# Tuning a minibinder against a bacterial universal stress protein

The target, a nucleotide-binding universal stress protein of the UspA family: MTDLYSTSQPRFPVPSRQVTASPGIGSASRTVVLALRPDSSDEVLEQAIAAARRENAAVQAVVFGTDTTTAPSTSPLAECTKLGTALAEAGLEYAVHRAGPDPAEQILGLAEEHDAAMIVMSTKRRSPVVKLLLGSSAQQVIFEAECPVLLVK

The starting minibinder, 63 residues long: SFHILFHNKYSFLYDLRQELIDLIQMLKESKDKELRKIVKRDIKEIKKRLKKYGQDEFLKNYQ

In silico complex, binder last:
Amino acid sequence: MTDLYSTSQPRFPVPSRQVTASPGIGSASRTVVLALRPDSSDEVLEQAIAAARRENAAVQAVVFGTDTTTAPSTSPLAECTKLGTALAEAGLEYAVHRAGPDPAEQILGLAEEHDAAMIVMSTKRRSPVVKLLLGSSAQQVIFEAECPVLLVK
Amino acid sequence: SFHILFHNKYSFLYDLRQELIDLIQMLKESKDKELRKIVKRDIKEIKKRLKKYGQDEFLKNYQ
């Protein structure tokens, strides 16, 4: 793959924020990345499980915190554990990470590290009129990802 | 439920460009001061994002 304006630079390694992982995650050959806000509907998780099954993939998930600069950058550990349990009950291998200070870079870094087949993410509306004025993290992920991105309300 | 698949950045950019076009038309058609204020704000923000991602030639048509 070549792109005249592509940098082809790998992202810097993202420090580990893994909270829980299934025993077989290290053997997974295909990956779907899930970016989940704690207040997202169950639809986002359902779409991620469906995508992982279609791709015969494990899930690398990041649980977002708030996107304000004054809020804690970490997600509650309980939400990460709950997500891991749900993924295990769906029969999937997984690793679940809490969000760091730059969630878009973290999501993109996981996608690059695992050569992800797809990113599934929830989004936050920024306008009552425009559908595609997304949060800055979501827009960055969509623009910079090298795989398809599925946005879920 | 609502979901949208973007195969790549170009499909996202295509849809974002279309939203700018639709907003500009809405601004021409609306006389509601509060709606016009929201639409003008959103036009400014979409132009900023399109410029960040290299859509300067497209934007020349919408000065």

The binder's strand pairs with the target's strand at V149–K153, while its helices 1 and 2 meet the target's R126–L134 loop and the helix carrying Q139, I142 and F143. All structures and binding outcomes here are computed predictions, not measurements. Each mutant is made from, and compared with, the baseline, the best design so far.

## The strand and helix contacts

The first substitution, L5I, replaces a strand leucine that rests on the target's L150. The modelled interface improves, and this mutant becomes the baseline. I5 keeps the same partner, while binder F12 gains contact with target L132 and F143. Isoleucine's β-branched shape favors strands, which may steady the pairing.

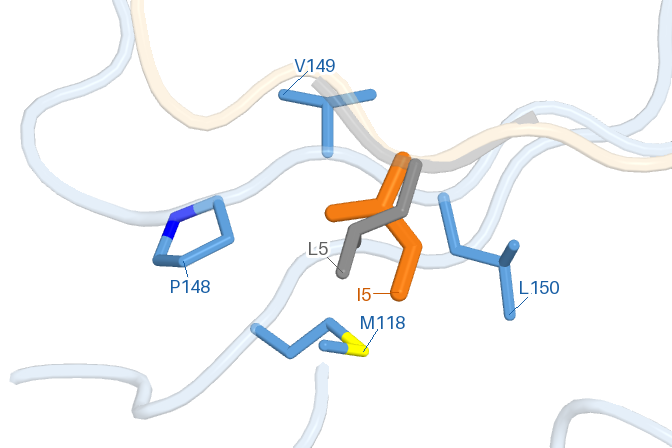
L5I beside target P148, V149 and L150, with the old side chain gray, the new one orange and target residues blue. Each close-up shows one of several predicted models, with close polar atoms joined by dashes; the text goes by what most predictions agree on, which may be fewer bonds.

H3Y/K9F changes a strand histidine that hydrogen-bonds to target E43 and touches Q47, L150 and V152, along with a helix 1 lysine lying against target F143. The pair is predicted to be harmful. Y3 lacks the hydrogen bond. F9 reaches the target's I142 and F143, but binder F12, L13 and Y53 all lose F143, so the new ring may displace its neighbors.

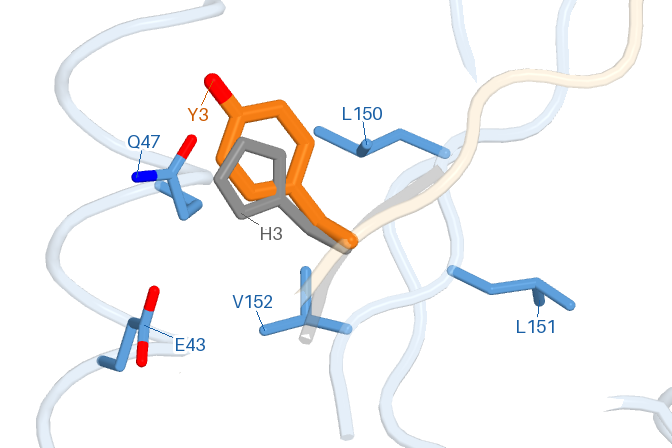
H3Y near target E43, Q47, L150 and V152.

In E19D/Y53Q, the helix 1 glutamate normally hydrogen-bonds to the backbone of target K131 and L132, and the helix 2 tyrosine contacts target Q139 and F143. This mutant is expected to be a much weaker binder, and it has no reliable modelled position. Aspartate may be too short to reach the loop, though the lost aromatic ring could also matter.

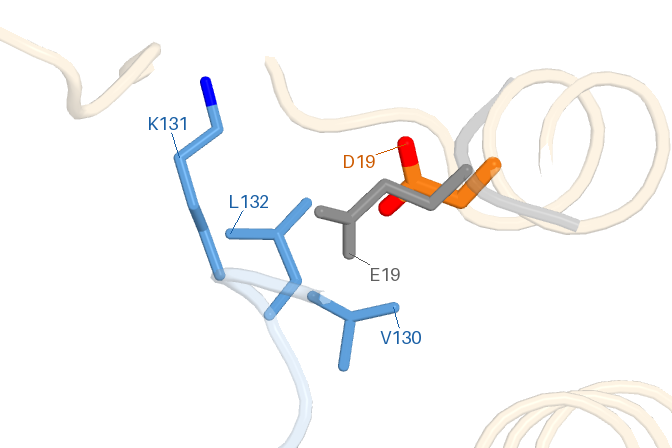
E19D, overlaid on the baseline's pose, with target V130, K131 and L132.

N8S shortens a binder loop residue that only grazes target I142. Predicted binding is essentially unchanged, and the baseline stays. S8 makes no lasting contact, suggesting that the asparagine contributes little.

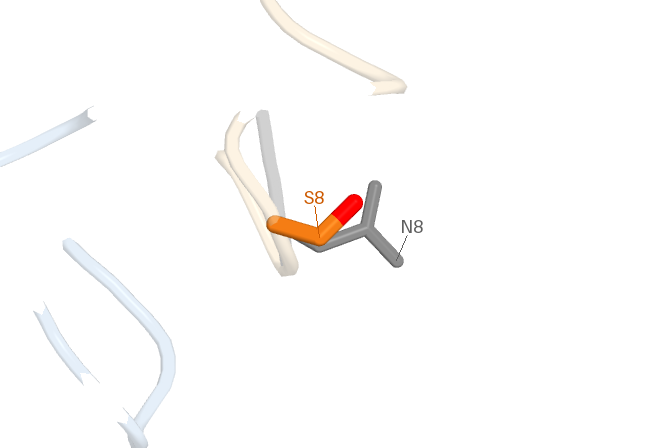
N8S, with no target residue close enough to be drawn.

D15I puts a hydrophobic side chain on helix 1, where aspartate just brushes target L132. The modelled interface deteriorates. I15 does settle against L132, but binder F12 and L16 lose it, so the added contact seems to come at the expense of existing ones.

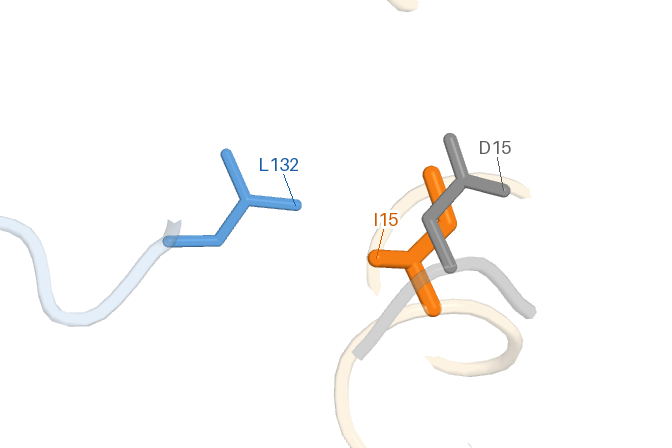
D15I next to target L132.

N8L/L13F/E19P alters the peripheral asparagine, a helix 1 leucine touching target F143, and the glutamate that grips the target loop. The combination is predicted to destabilize the complex severely, leaving no dependable pose. Proline cannot make glutamate's hydrogen bonds and tends to break helices, a plausible cause that is not tested separately.

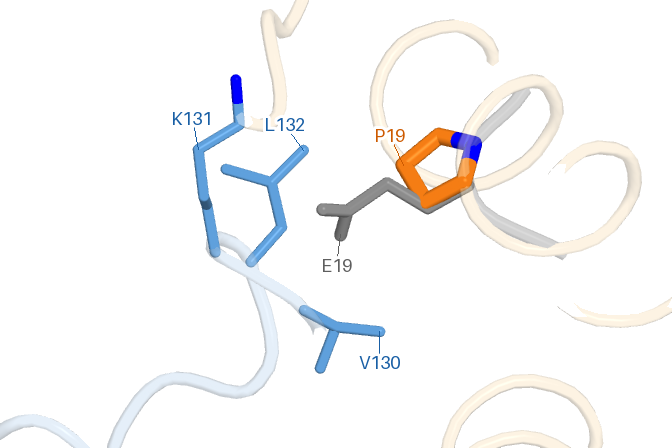
E19P, superimposed on the baseline's pose, beside target V130, K131 and L132.

I4Y changes a strand residue that pairs with target L151 through its backbone. It is predicted to be harmless but no improvement, and is not kept. The pairing survives, as it needs no particular side chain, and the ring's new contacts with target K131 and L132 bring no evident benefit.

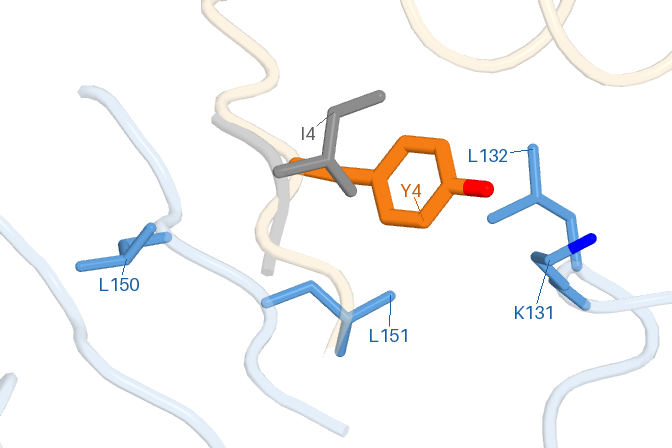
I4Y among target K131, L132, L150 and L151.

## Around the target's loop

I5V/D42H trims the isoleucine on target L150 and replaces a helix 2 aspartate that hydrogen-bonds to target S127 and touches V130 and L133. The mutant is predicted to bind more weakly. V5 only skims the target strand, and H42 retains just V130. Either loss could be responsible.

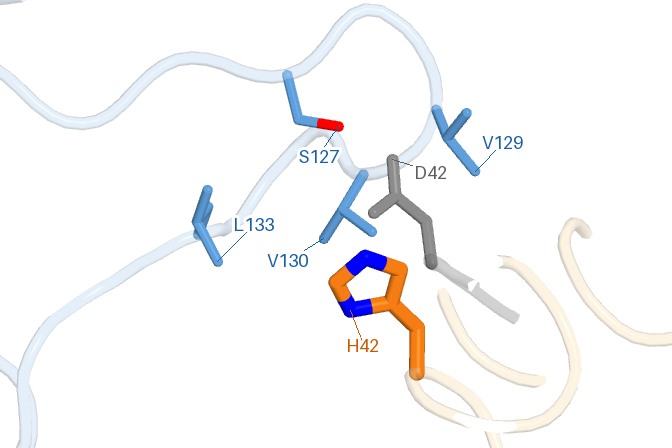
D42H with target S127, V129, V130 and L133.

I46F enlarges a helix 2 residue nestled against target V130 and L133. The modelled interface deteriorates sharply. F46 keeps V130 but loses L133, and binder F12 loses target L132 and F143. The rigid ring probably fits poorly here and shifts the helices.

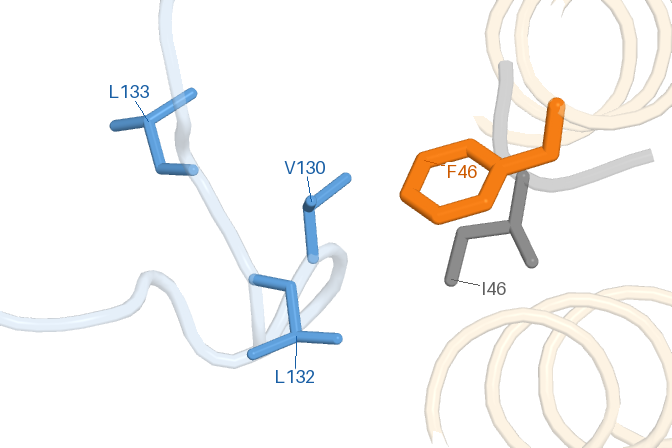
I46F facing target V130, L132 and L133.

E19S changes only the glutamate that touches target V130–L132 and bonds to the loop's backbone. A weaker binder is expected. Serine makes only faint contact with V130 and L132, and the hydrogen bonds are gone. Reach appears to matter, consistent with the earlier aspartate and proline mutants.

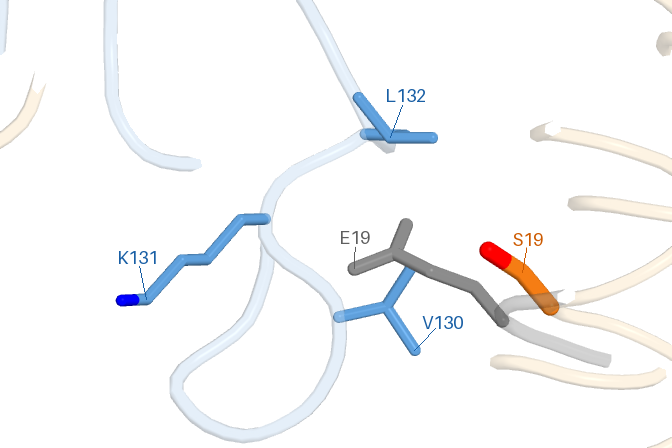
E19S opposite target V130, K131 and L132.

## The Q139–F143 face and its surroundings

R49M/Y53F removes polar groups from helix 2. The arginine touches target L133 and hydrogen-bonds to Q139 and the L134 backbone; the tyrosine bonds to Q139 and lies against F143. The pair is predicted to stabilize the complex and becomes the new baseline. M49 contacts L133 and Q139, F53 contacts Q139 and F143, and binder K52 takes up hydrogen bonding to Q139. Nonpolar side chains may suit this largely greasy surface, though neither substitution can be credited alone.

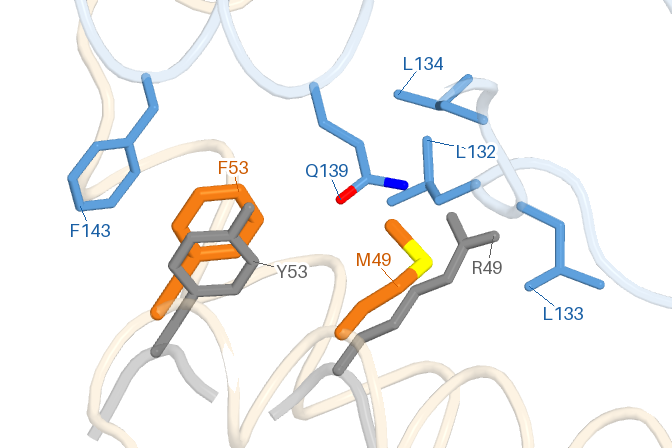
R49M/Y53F with target L133, L134, Q139 and F143.

L13D places a charge where leucine meets target F143. Binding is predicted to be far weaker. D13 has no stable contact with the target, and binder E19 loses its bond to the L132 backbone. A carboxylate is costly to strip of water and is probably a poor partner for this aromatic ring.

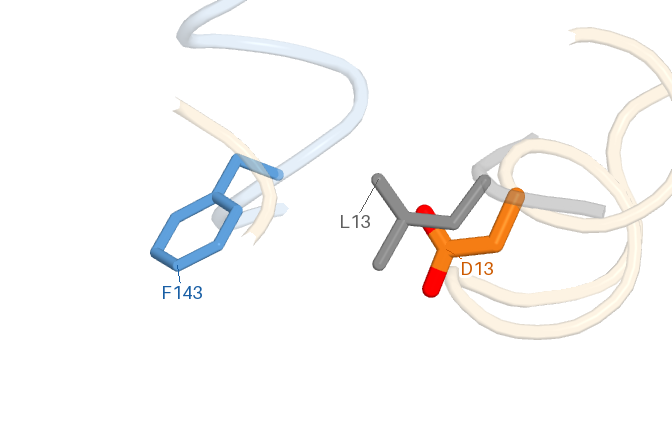
L13D near target F143.

H3V/L23Y/I46W changes residues that, in this baseline, touch target V152, V130 and L133, respectively. The set is predicted to be very harmful. V3 shifts to target Q47 and L150, Y23 stays on V130, and W46 trades L133 for L132, while binder E19 loses its hydrogen bonds to the loop. Crowding by the aromatics would fit the I46F result, but the individual effects are unresolved.

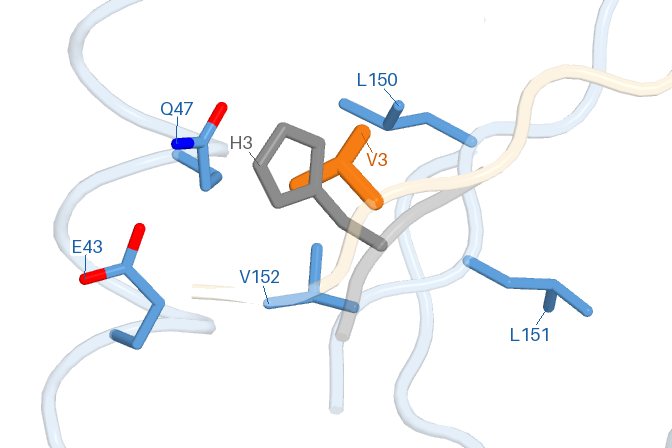
H3V with target E43, Q47, L150 and V152.

I5P/K52H replaces the strand residue on target L150 and the lysine bonded to target Q139. The mutant is expected to be a weaker binder. P5 still touches L150, but H52 hardly reaches Q139. The missing hydrogen bond may matter, as may proline's poor fit in a strand.

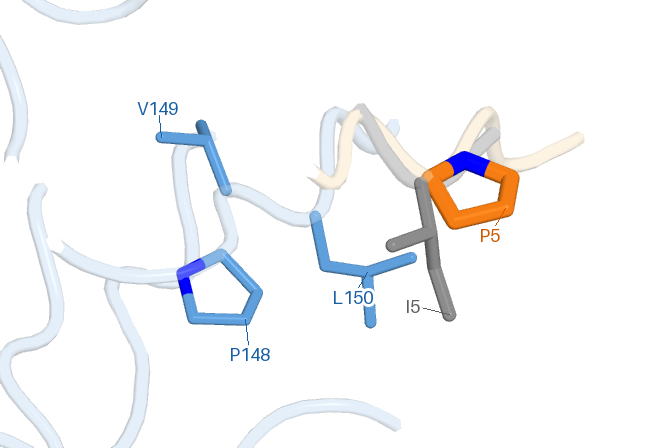
I5P alongside target P148, V149 and L150.

K9R/E45S changes the lysine against target F143 and a helix 2 glutamate against target L133. The modelled interface is neither better nor worse, so the baseline stands. R9 adds a hydrogen bond to the F143 backbone, and S45 still touches L133. The effects may be small, or may cancel.

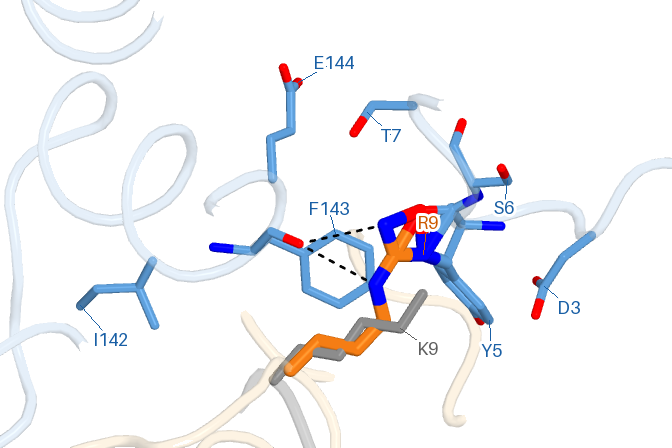
K9R near the target's I142, F143 and E144 and its N-terminal D3, Y5, S6 and T7.

H7P/K9R/F53R alters a loop histidine at the fringe of target C147 and P148, the lysine on target F143, and the phenylalanine on Q139 and F143. This mutant is predicted to bind more tightly and becomes the baseline. P7 stays peripheral, R9 again bonds to the F143 backbone, and R53 lies against F143. Binder F12 regains target L132 and F143, although K52 loses its bond to Q139. Proline may stiffen the loop, and arginine can pair favorably with an aromatic ring, but the credit cannot be divided.

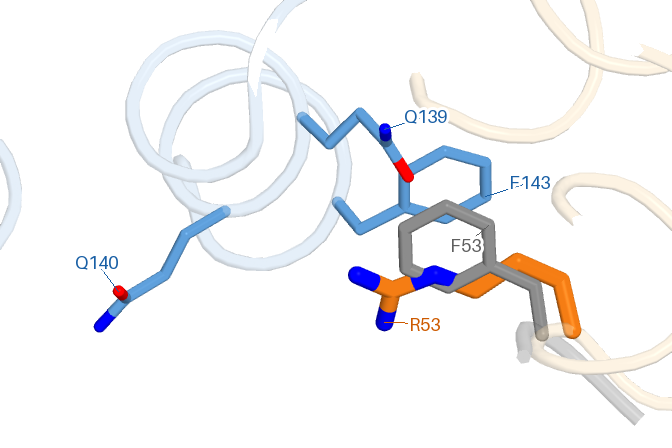
F53R beside target Q139, Q140 and F143.

L16Y enlarges a helix 1 leucine that sits on target L132. It is predicted to destabilize the complex greatly. Y16 keeps that contact and adds a hydrogen bond to the L132 backbone, but binder F12 loses L132, and E19 loses V130 and its bond to K131. The bulkier ring seems to disturb its neighbors' hold on the loop.

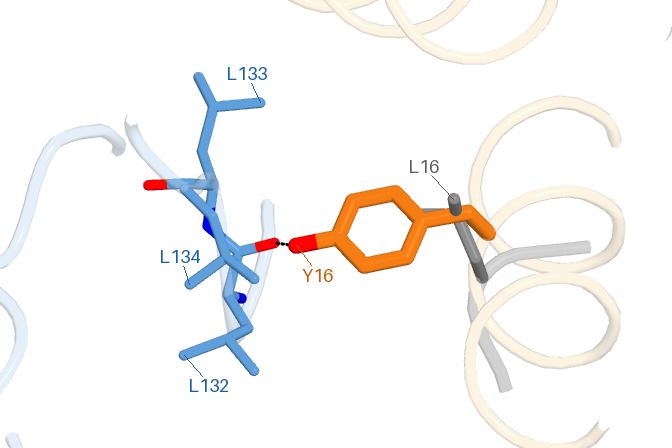
L16Y against target L132, L133 and L134.

## What the target wants

The best design overall carries L5I/H7P/K9R/R49M/Y53R and is expected to be a much stronger binder than the start: SFHIIFPNRYSFLYDLRQELIDLIQMLKESKDKELRKIVKRDIKEIKKMLKKRGQDEFLKNYQ

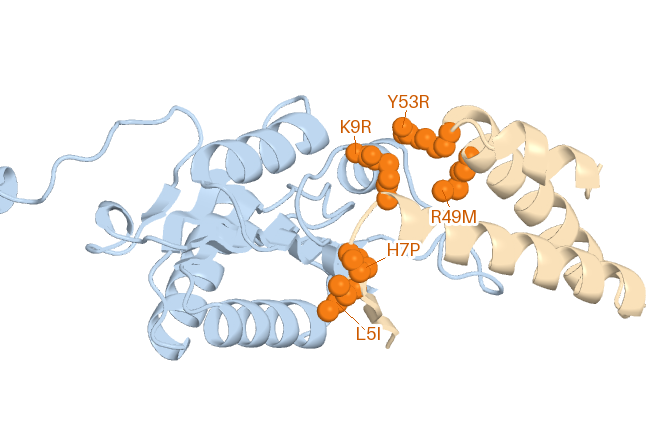
The final complex, with the target pale blue, the binder pale orange and side chains that differ from the start as orange spheres.

The predictions favor a binder strand whose backbone pairs with target V149, L151 and K153, with isoleucine at binder position 5 against L150. Against the target's loop, they favor aliphatic residues at binder positions 16 and 46, and a glutamate at 19 long enough to reach the K131–L132 backbone. Binder F6 and F12 add hydrophobic contact with target L132, and D42 bonds to target S127, though none is tested alone.

Around target F143, the predictions favor leucine over a negative charge at binder position 13. Methionine at 49 and arginines at 9 and 53 belong to the best combination, with their separate contributions unknown. Binder positions 4 and 8 tolerate the single substitutions tried.

The changes to avoid are aromatic bulk at 16 or 46, shortening E19, a carboxylate at 13, and extra hydrophobic bulk at 15. On this target, a new contact is predicted to be a poor trade when it displaces those already holding L132 or F143.